Minibinder variants against a gammaproteobacterial thiol:disulfide interchange protein

Target sequence: MKKSLFIFALLMNFQTDVLSDENNYLFKQEKILPANEVFVISTKNENNKIYVEWRIRENYYLYFDSIKIQNKKEPIRYKILESSVYETEDEYFGKTKIYKDYLKIVFNDNYDESDHAIFYQGCAEQGFCYPIQKYIL

Starting binder: QLNFNFYYEGVEEIIIIRKGNRVSIKFIGTEQDIEIFPRRPLTEEEFEELVRRIKEIYPDVPVTVIEQ

Computed backbone of the complex, before any changes:
Amino acid sequence: MKKSLFIFALLMNFQTDVLSDENNYLFKQEKILPANEVFVISTKNENNKIYVEWRIRENYYLYFDSIKIQNKKEPIRYKILESSVYETEDEYFGKTKIYKDYLKIVFNDNYDESDHAIFYQGCAEQGFCYPIQKYIL
Amino acid sequence: QLNFNFYYEGVEEIIIIRKGNRVSIKFIGTEQDIEIFPRRPLTEEEFEELVRRIKEIYPDVPVTVIEQ
Repeated sequence: MKKSLFIFALLMNFQTDVLSDENNYLFKQEKILPANEVFVISTKNENNKIYVEWRIRENYYLYFDSIKIQNKKEPIRYKILESSVYETEDEYFGKTKIYKDYLKIVFNDNYDESDHAIFYQGCAEQGFCYPIQKYIL
Repeated sequence: QLNFNFYYEGVEEIIIIRKGNRVSIKFIGTEQDIEIFPRRPLTEEEFEELVRRIKEIYPDVPVTVIEQ
């Protein structure tokens, strides 16, 4: 029965994942996207304030503690306006907070010669991460 | 074991960098490059499996492994 034998080779990949008992979906291959397509950042300047928004793709997340803003390497405090915060366990960071779906923050632009950089880092729930992203205003 | 079910179209070259138990994978594509890394450190066996799986998915793509 050739279907049983040679499908055993293909089904070995399927049965191996089933035997691992991890509740993984064997046939689920997802296209890897650039970070700027899964963490879509935009900014808006109004009245000496800079608003920053991320739209976060389904099954991706940003690390809560990864969001940093600098002007010429000096850290800038920001205020969270809108967010959806969750907690997860991550082998790199252990138990940690994450943002899913969206994040909106604001900070004051009190600099005559602004040179702001926004840093963020996130992962796919599937199990891979992107390097720290840098967005220059 | 490793749960890397990923694919990227238009890959021209793959660079895998290992430093200790940490790994990064750079996919050099026709339109853009993508860099990712596993969410956790890898054992030697897991790293070897990763390299084998990448070569199986991309049999005609040059793969360079750099160990540091």

All structures and binding effects described here were computed, not measured.

1. The first variant combined p.Phe4Tyr and p.Tyr7Lys in a binder loop, where Phe4 had no steady contact and Tyr7 grazed target residues Glu30 to Ile32. It ranked higher and became the current lead. Neither new residue held the target, but the pose shifted, bringing binder Leu50 and Ile57 against target Phe27. The gain may have been indirect.

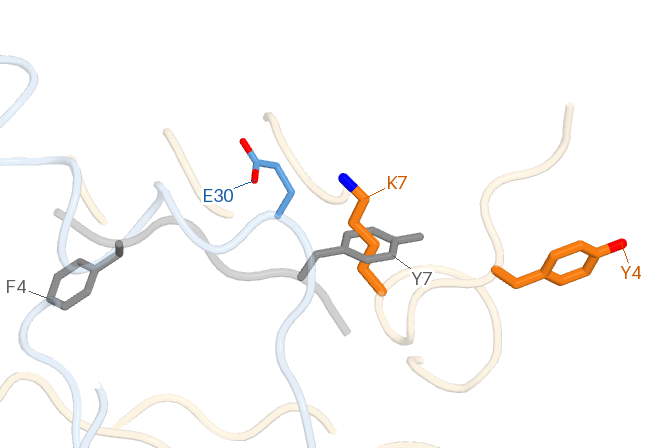
Swaps p.Phe4Tyr and p.Tyr7Lys near target Glu30, with the old binder overlaid on the new pose (old side chains gray, new orange, target blue). Only one of the repeated predictions is pictured each time, with dashes for its possible hydrogen bonds; the text counts only contacts that most of the models share.

2. Swap p.Gln32Arg replaced a loop residue resting against target Pro34. A weaker binder was expected. Arginine kept that contact in a shifted pose, so the contacts left the drop unexplained.

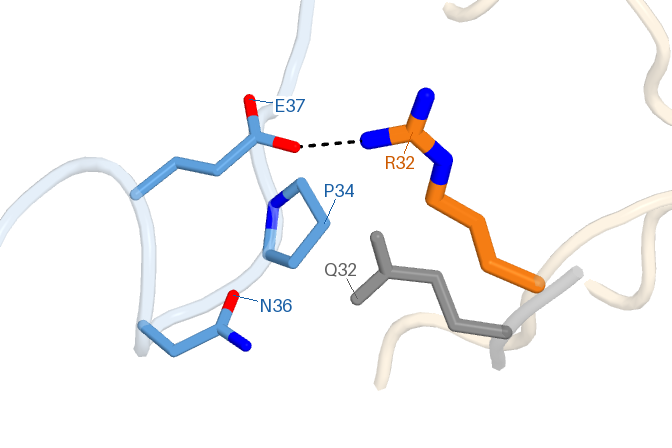
Swap p.Gln32Arg with target Pro34, Asn36 and Glu37.

3. Binder Arg39, changed by p.Arg39Tyr, had hydrogen-bonded to target Tyr61, lain against Gly127 and Cys129, and shared a backbone bond with Gly127. This variant ranked far lower. Tyrosine reached target Asp90 but lost the Tyr61 bond, and the binder moved off target Phe27. A flexible, positive side chain probably suited this acidic neighborhood better.

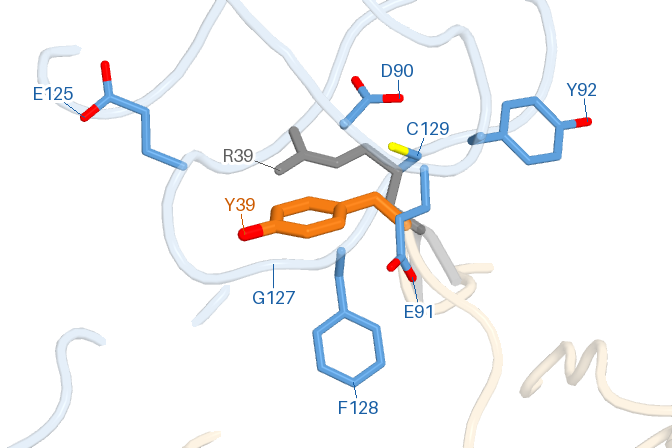
Swap p.Arg39Tyr among target Asp90, Tyr92, Gly127 and Cys129.

4. With p.Lys7His, which altered a residue lacking steady contact, the ranking stayed about level. Histidine did not engage the target either, suggesting that this side chain mattered little.

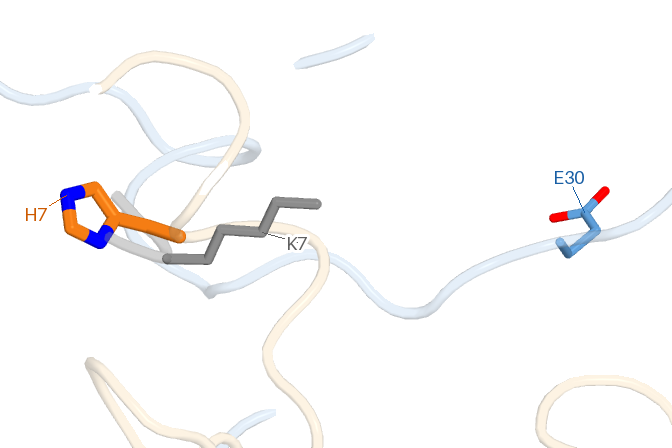
Swap p.Lys7His near target Glu30.

5. Next came p.Phe6Leu and p.Arg53Gln. Loop residue Phe6 had brushed target Lys31, while helical Arg53 leaned on target Phe27. The pair was expected to bind more strongly and became the current lead. Gln53 made no steady contact, but Leu6 met target Ile32. As the pose shifted, binder Asn5 formed a backbone bond with that isoleucine, and Tyr4 and Tyr8 reached target Phe128 and Lys31, respectively. Better seating of the loop may have outweighed contacts lost elsewhere, though neither swap was tested alone.

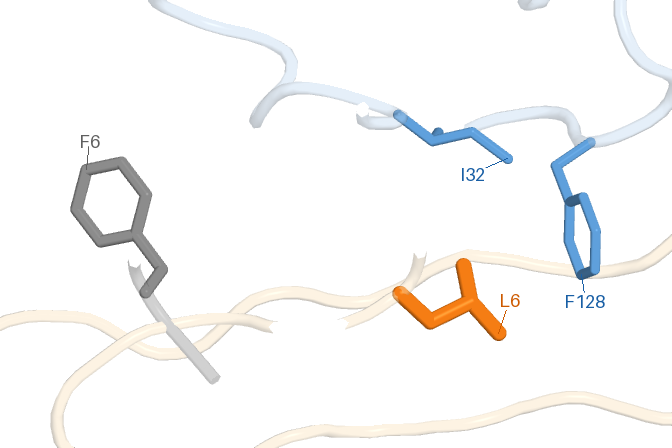
Swap p.Phe6Leu with target Ile32 and Phe128, the old binder overlaid on the new pose.

6. Swaps p.Tyr8His and p.Arg40Thr were made together. Tyr8 had touched target Lys31 and bonded to the Ile32 backbone, while Arg40 lay against target Glu91 and bonded through its backbone to Tyr92. The rank hardly moved. His8 disengaged and Thr40 touched Tyr92. Contacts regained by binder Phe27 and Ile34 with target Ile32 may have compensated.

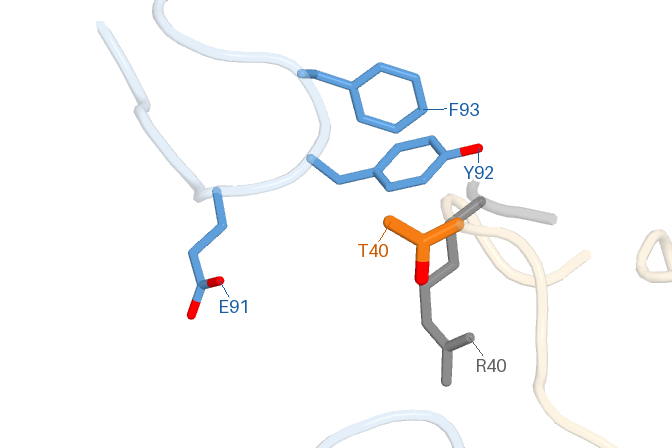
Swap p.Arg40Thr beside target Glu91, Tyr92 and Phe93.

7. In the binder's third strand, p.Ile34Leu changed a residue that met target Pro34. It ranked lower. Leucine still reached the proline, but binder Asn5 lost its backbone bond to target Ile32. Isoleucine's beta-branching, which favors strands, may have supported the local geometry.

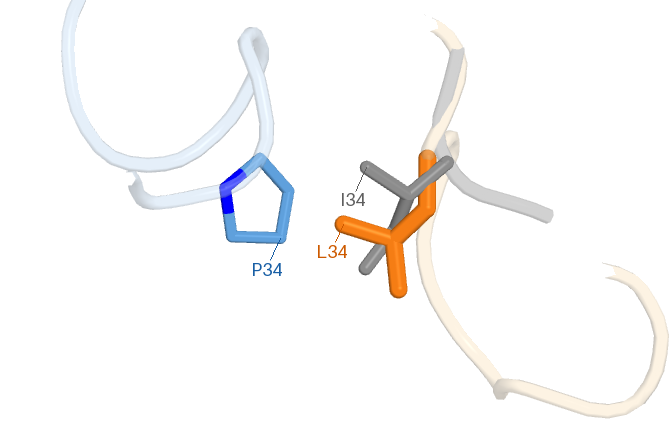
Swap p.Ile34Leu against target Pro34.

8. This variant paired p.Asn5Asp with p.Pro38Gly. Asn5 had touched target Gln29 and Lys31 and bonded to the Gln29 and Ile32 backbones, and Pro38 had met target Phe128. A much weaker binder was expected, and no reliable pose emerged. Aspartate lacks asparagine's side-chain hydrogen-bond donor and glycine loosens the backbone, so either could have been responsible.

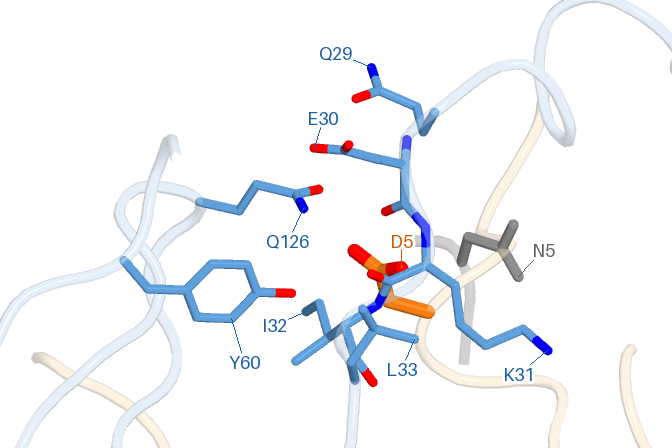
Swap p.Asn5Asp overlaid on the earlier pose, near target Gln29 to Leu33 and Gln126.

9. Swap p.Gly29Ala added a methyl group in the binder's second strand, at a position without steady target contact. It ranked higher and took over as the current lead. Alanine made no contact either, yet the pose changed. Binder Tyr4 left target Phe128 to bond with the Gly127 backbone, and the Asn5 backbone traded target Ile32 for Gln126. A stiffer strand may have repositioned the loop.

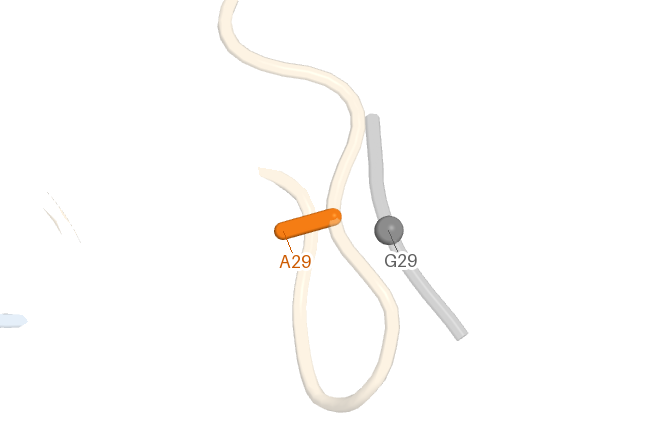
Swap p.Gly29Ala, with no target residue close enough to draw.

10. Binder Tyr8 lay against target Ile32 and Pro34 when p.Tyr8Leu was tried. The variant fell far below the current lead. Leucine found no steady contact, and binder Tyr4 came away from target Gln126 and Gly127. Since histidine had been tolerated in an earlier, paired variant, the loop may have needed a ring here, or depended more on Tyr8 in its newer pose.

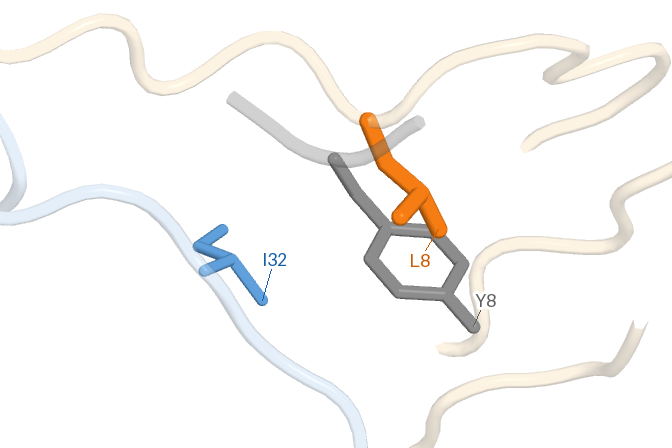
Swap p.Tyr8Leu near target Ile32, the old binder overlaid on the new pose.

11. Swaps p.Tyr4Phe and p.Gln32Glu altered the tyrosine bonded to target Gly127 and the glutamine beside target Pro34. Predicted binding was essentially unchanged. Phe4 lost the hydrogen bond but lay along target Gln126, Gly127 and Phe128, while Glu32 stayed on Pro34. The hydroxyl therefore appeared dispensable.

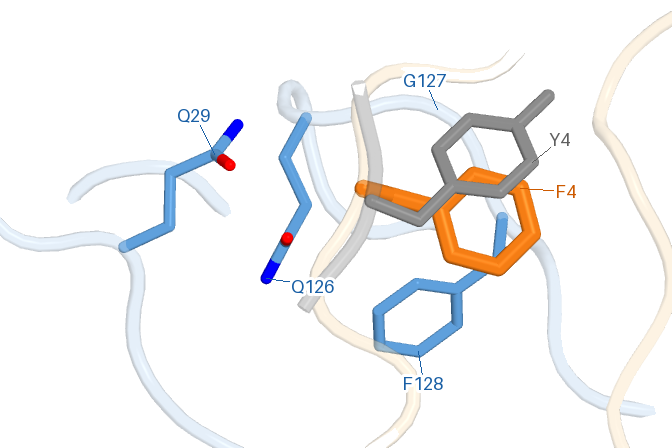
Swap p.Tyr4Phe with target Gln29, Gln126, Gly127 and Phe128.

12. Before p.Leu6Met and p.Glu35Ile, Leu6 only skimmed target Ile32 and Glu35 rested on target Pro131. Together the swaps ranked lower. Ile35 kept its proline contact and Met6 reached target Phe128, but binder Tyr4 and Asn5 lost their bonds to target Gly127 and Gln126. The loop's new contacts around target Lys31 and Ile32 apparently did not compensate.

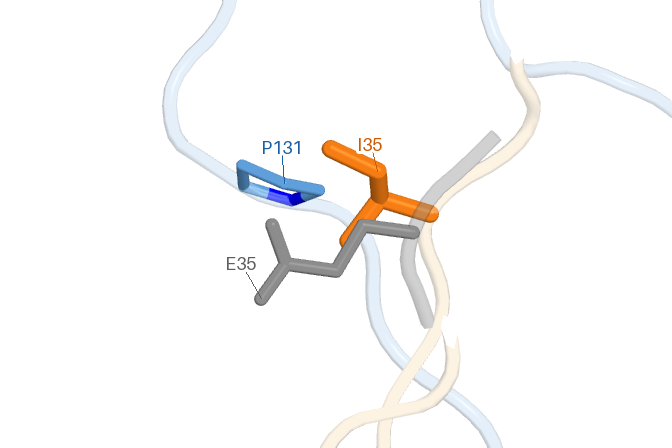
Swap p.Glu35Ile beside target Pro131.

13. The next pair was p.Asn5His and p.Pro38Asp. Asn5 had nestled against target Gln29 to Lys31, bonding to the Gln29 and Glu30 backbones and to Gln126, while the Pro38 backbone bonded to target Tyr92. Far weaker binding was expected, and the complex could not be modelled with confidence. As in variant 8, the loss of the small amide could not be separated from that of the rigid proline.

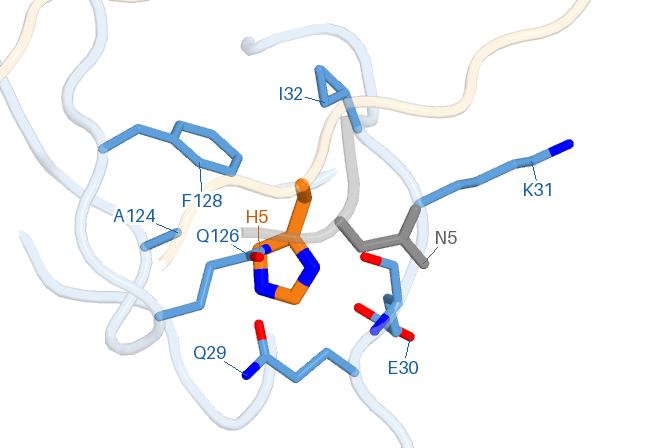
Swap p.Asn5His overlaid on the earlier pose, near target Gln29 to Ile32, Gln126 and Phe128.

14. Swap p.Ile14Val shortened a first-strand residue with no steady target contact. It ranked about even with the current lead. Valine also stayed clear of the target and presumably preserved the strand, being likewise beta-branched.

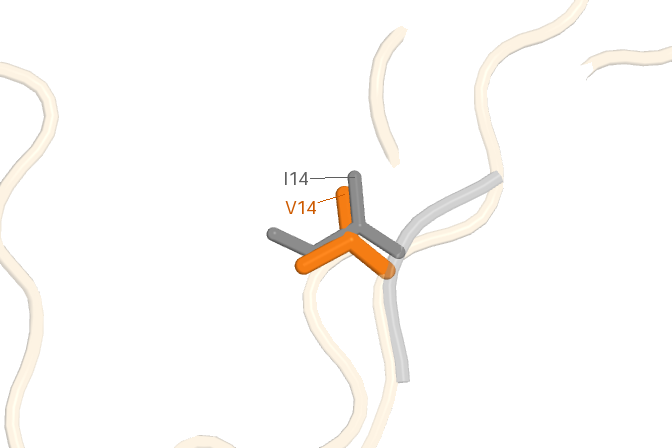
Swap p.Ile14Val, with no target residue near enough to show.

15. Swaps p.Tyr4Leu and p.Arg39Gln changed two residues flanking target Gly127. Tyr4 had also touched target Gln126, and Arg39 had reached Tyr61, Asp90 and Cys129. The combination ranked much lower. Leu4 only grazed Gln126, whereas Gln39 kept the Tyr61 and Gly127 bonds but lost Asp90. Losing the ring, the positive charge or both could explain the fall.

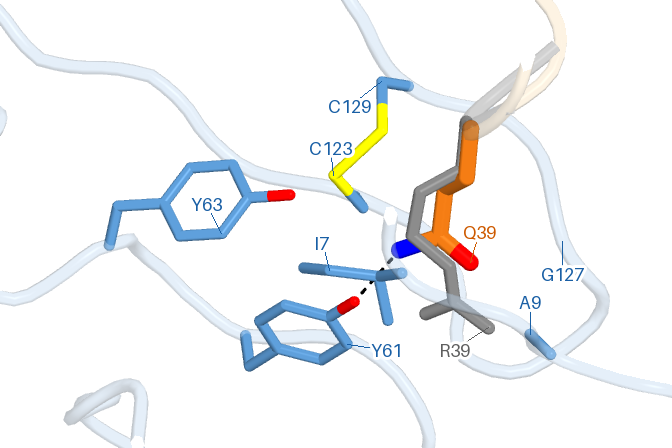
Swap p.Arg39Gln near target Tyr61, Tyr63, Gly127 and Cys129, the old binder overlaid on the new pose.

16. Lysines entered through p.Glu9Lys and p.Phe37Lys. Glu9 had formed a salt bridge with target Lys31, and Phe37 had sat among target Tyr92, Cys129 and Tyr130, pairing its backbone with Cys129. The result was expected to be a far weaker binder and had no dependable pose. Repulsion from Lys31 and a charge in an aromatic patch were both plausible causes.

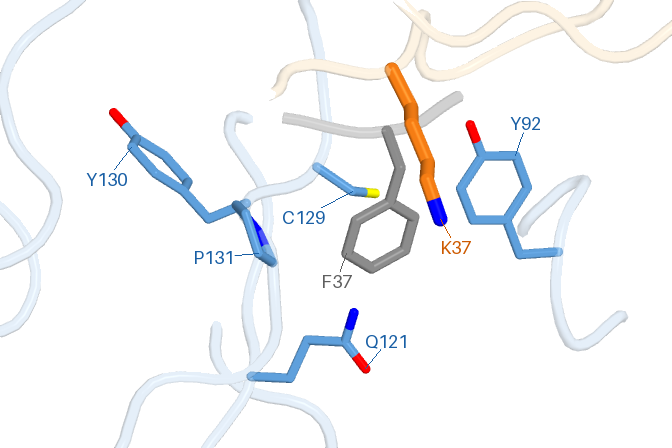
Swap p.Phe37Lys among target Tyr92, Cys129, Tyr130 and Pro131.

17. Swap p.Phe27Ile replaced a second-strand ring that touched target Ile32. Its rank dropped sharply. Isoleucine retained the contact, but the pose shifted and binder Tyr4 left target Gln126 and Gly127. The larger, flat ring may have helped set the docking angle.

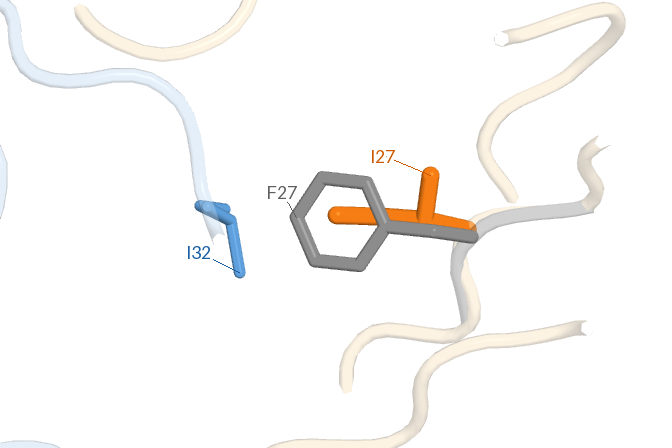
Swap p.Phe27Ile beside target Ile32, the old binder overlaid on the new pose.

Variant 9 was the best overall. It carried p.Phe4Tyr, p.Phe6Leu, p.Tyr7Lys, p.Gly29Ala and p.Arg53Gln, had a confidently modelled interface and ranked far higher than the start.

Final binder: QLNYNLKYEGVEEIIIIRKGNRVSIKFIATEQDIEIFPRRPLTEEEFEELVRQIKEIYPDVPVTVIEQ

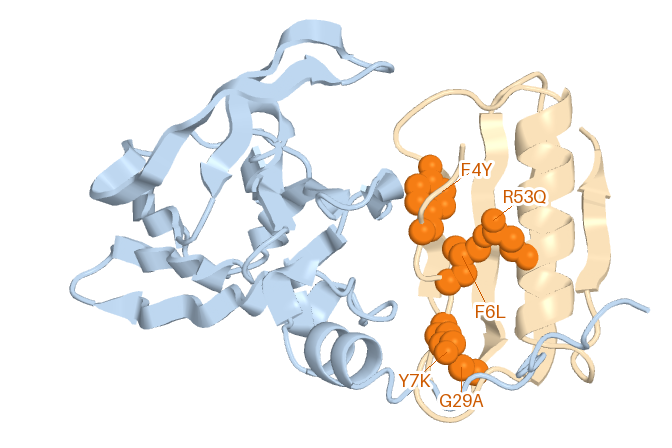
The final complex, with the target pale blue, the binder pale orange and side chains changed from the start as orange spheres.

The predictions favored a binder whose third strand paired with target Cys129 and laid hydrophobic Ile34, Ile36 and Phe37 across target Ile32, Pro34, Tyr92, Phe128 and Tyr130. Just beyond that strand, they favored a long, positive side chain, Arg39, near target Tyr61 and Asp90. Binder Phe27 and Tyr8 did best as aromatic rings against target Ile32, and alanine was preferred to glycine at binder position 29.

Paired swaps gave less certain support for a ring at binder position 4 beside target Gln126 and Gly127, an amide at 5 for the Gln29 and Glu30 backbone, an acid at 9 facing Lys31, and proline at 38. Binder positions 7 and 14 tolerated the swaps tried. The predictions argued against aliphatic replacements for the interface rings, arginine at 32, leucine at 34, tyrosine at 39, and lysines at 9 and 37 together.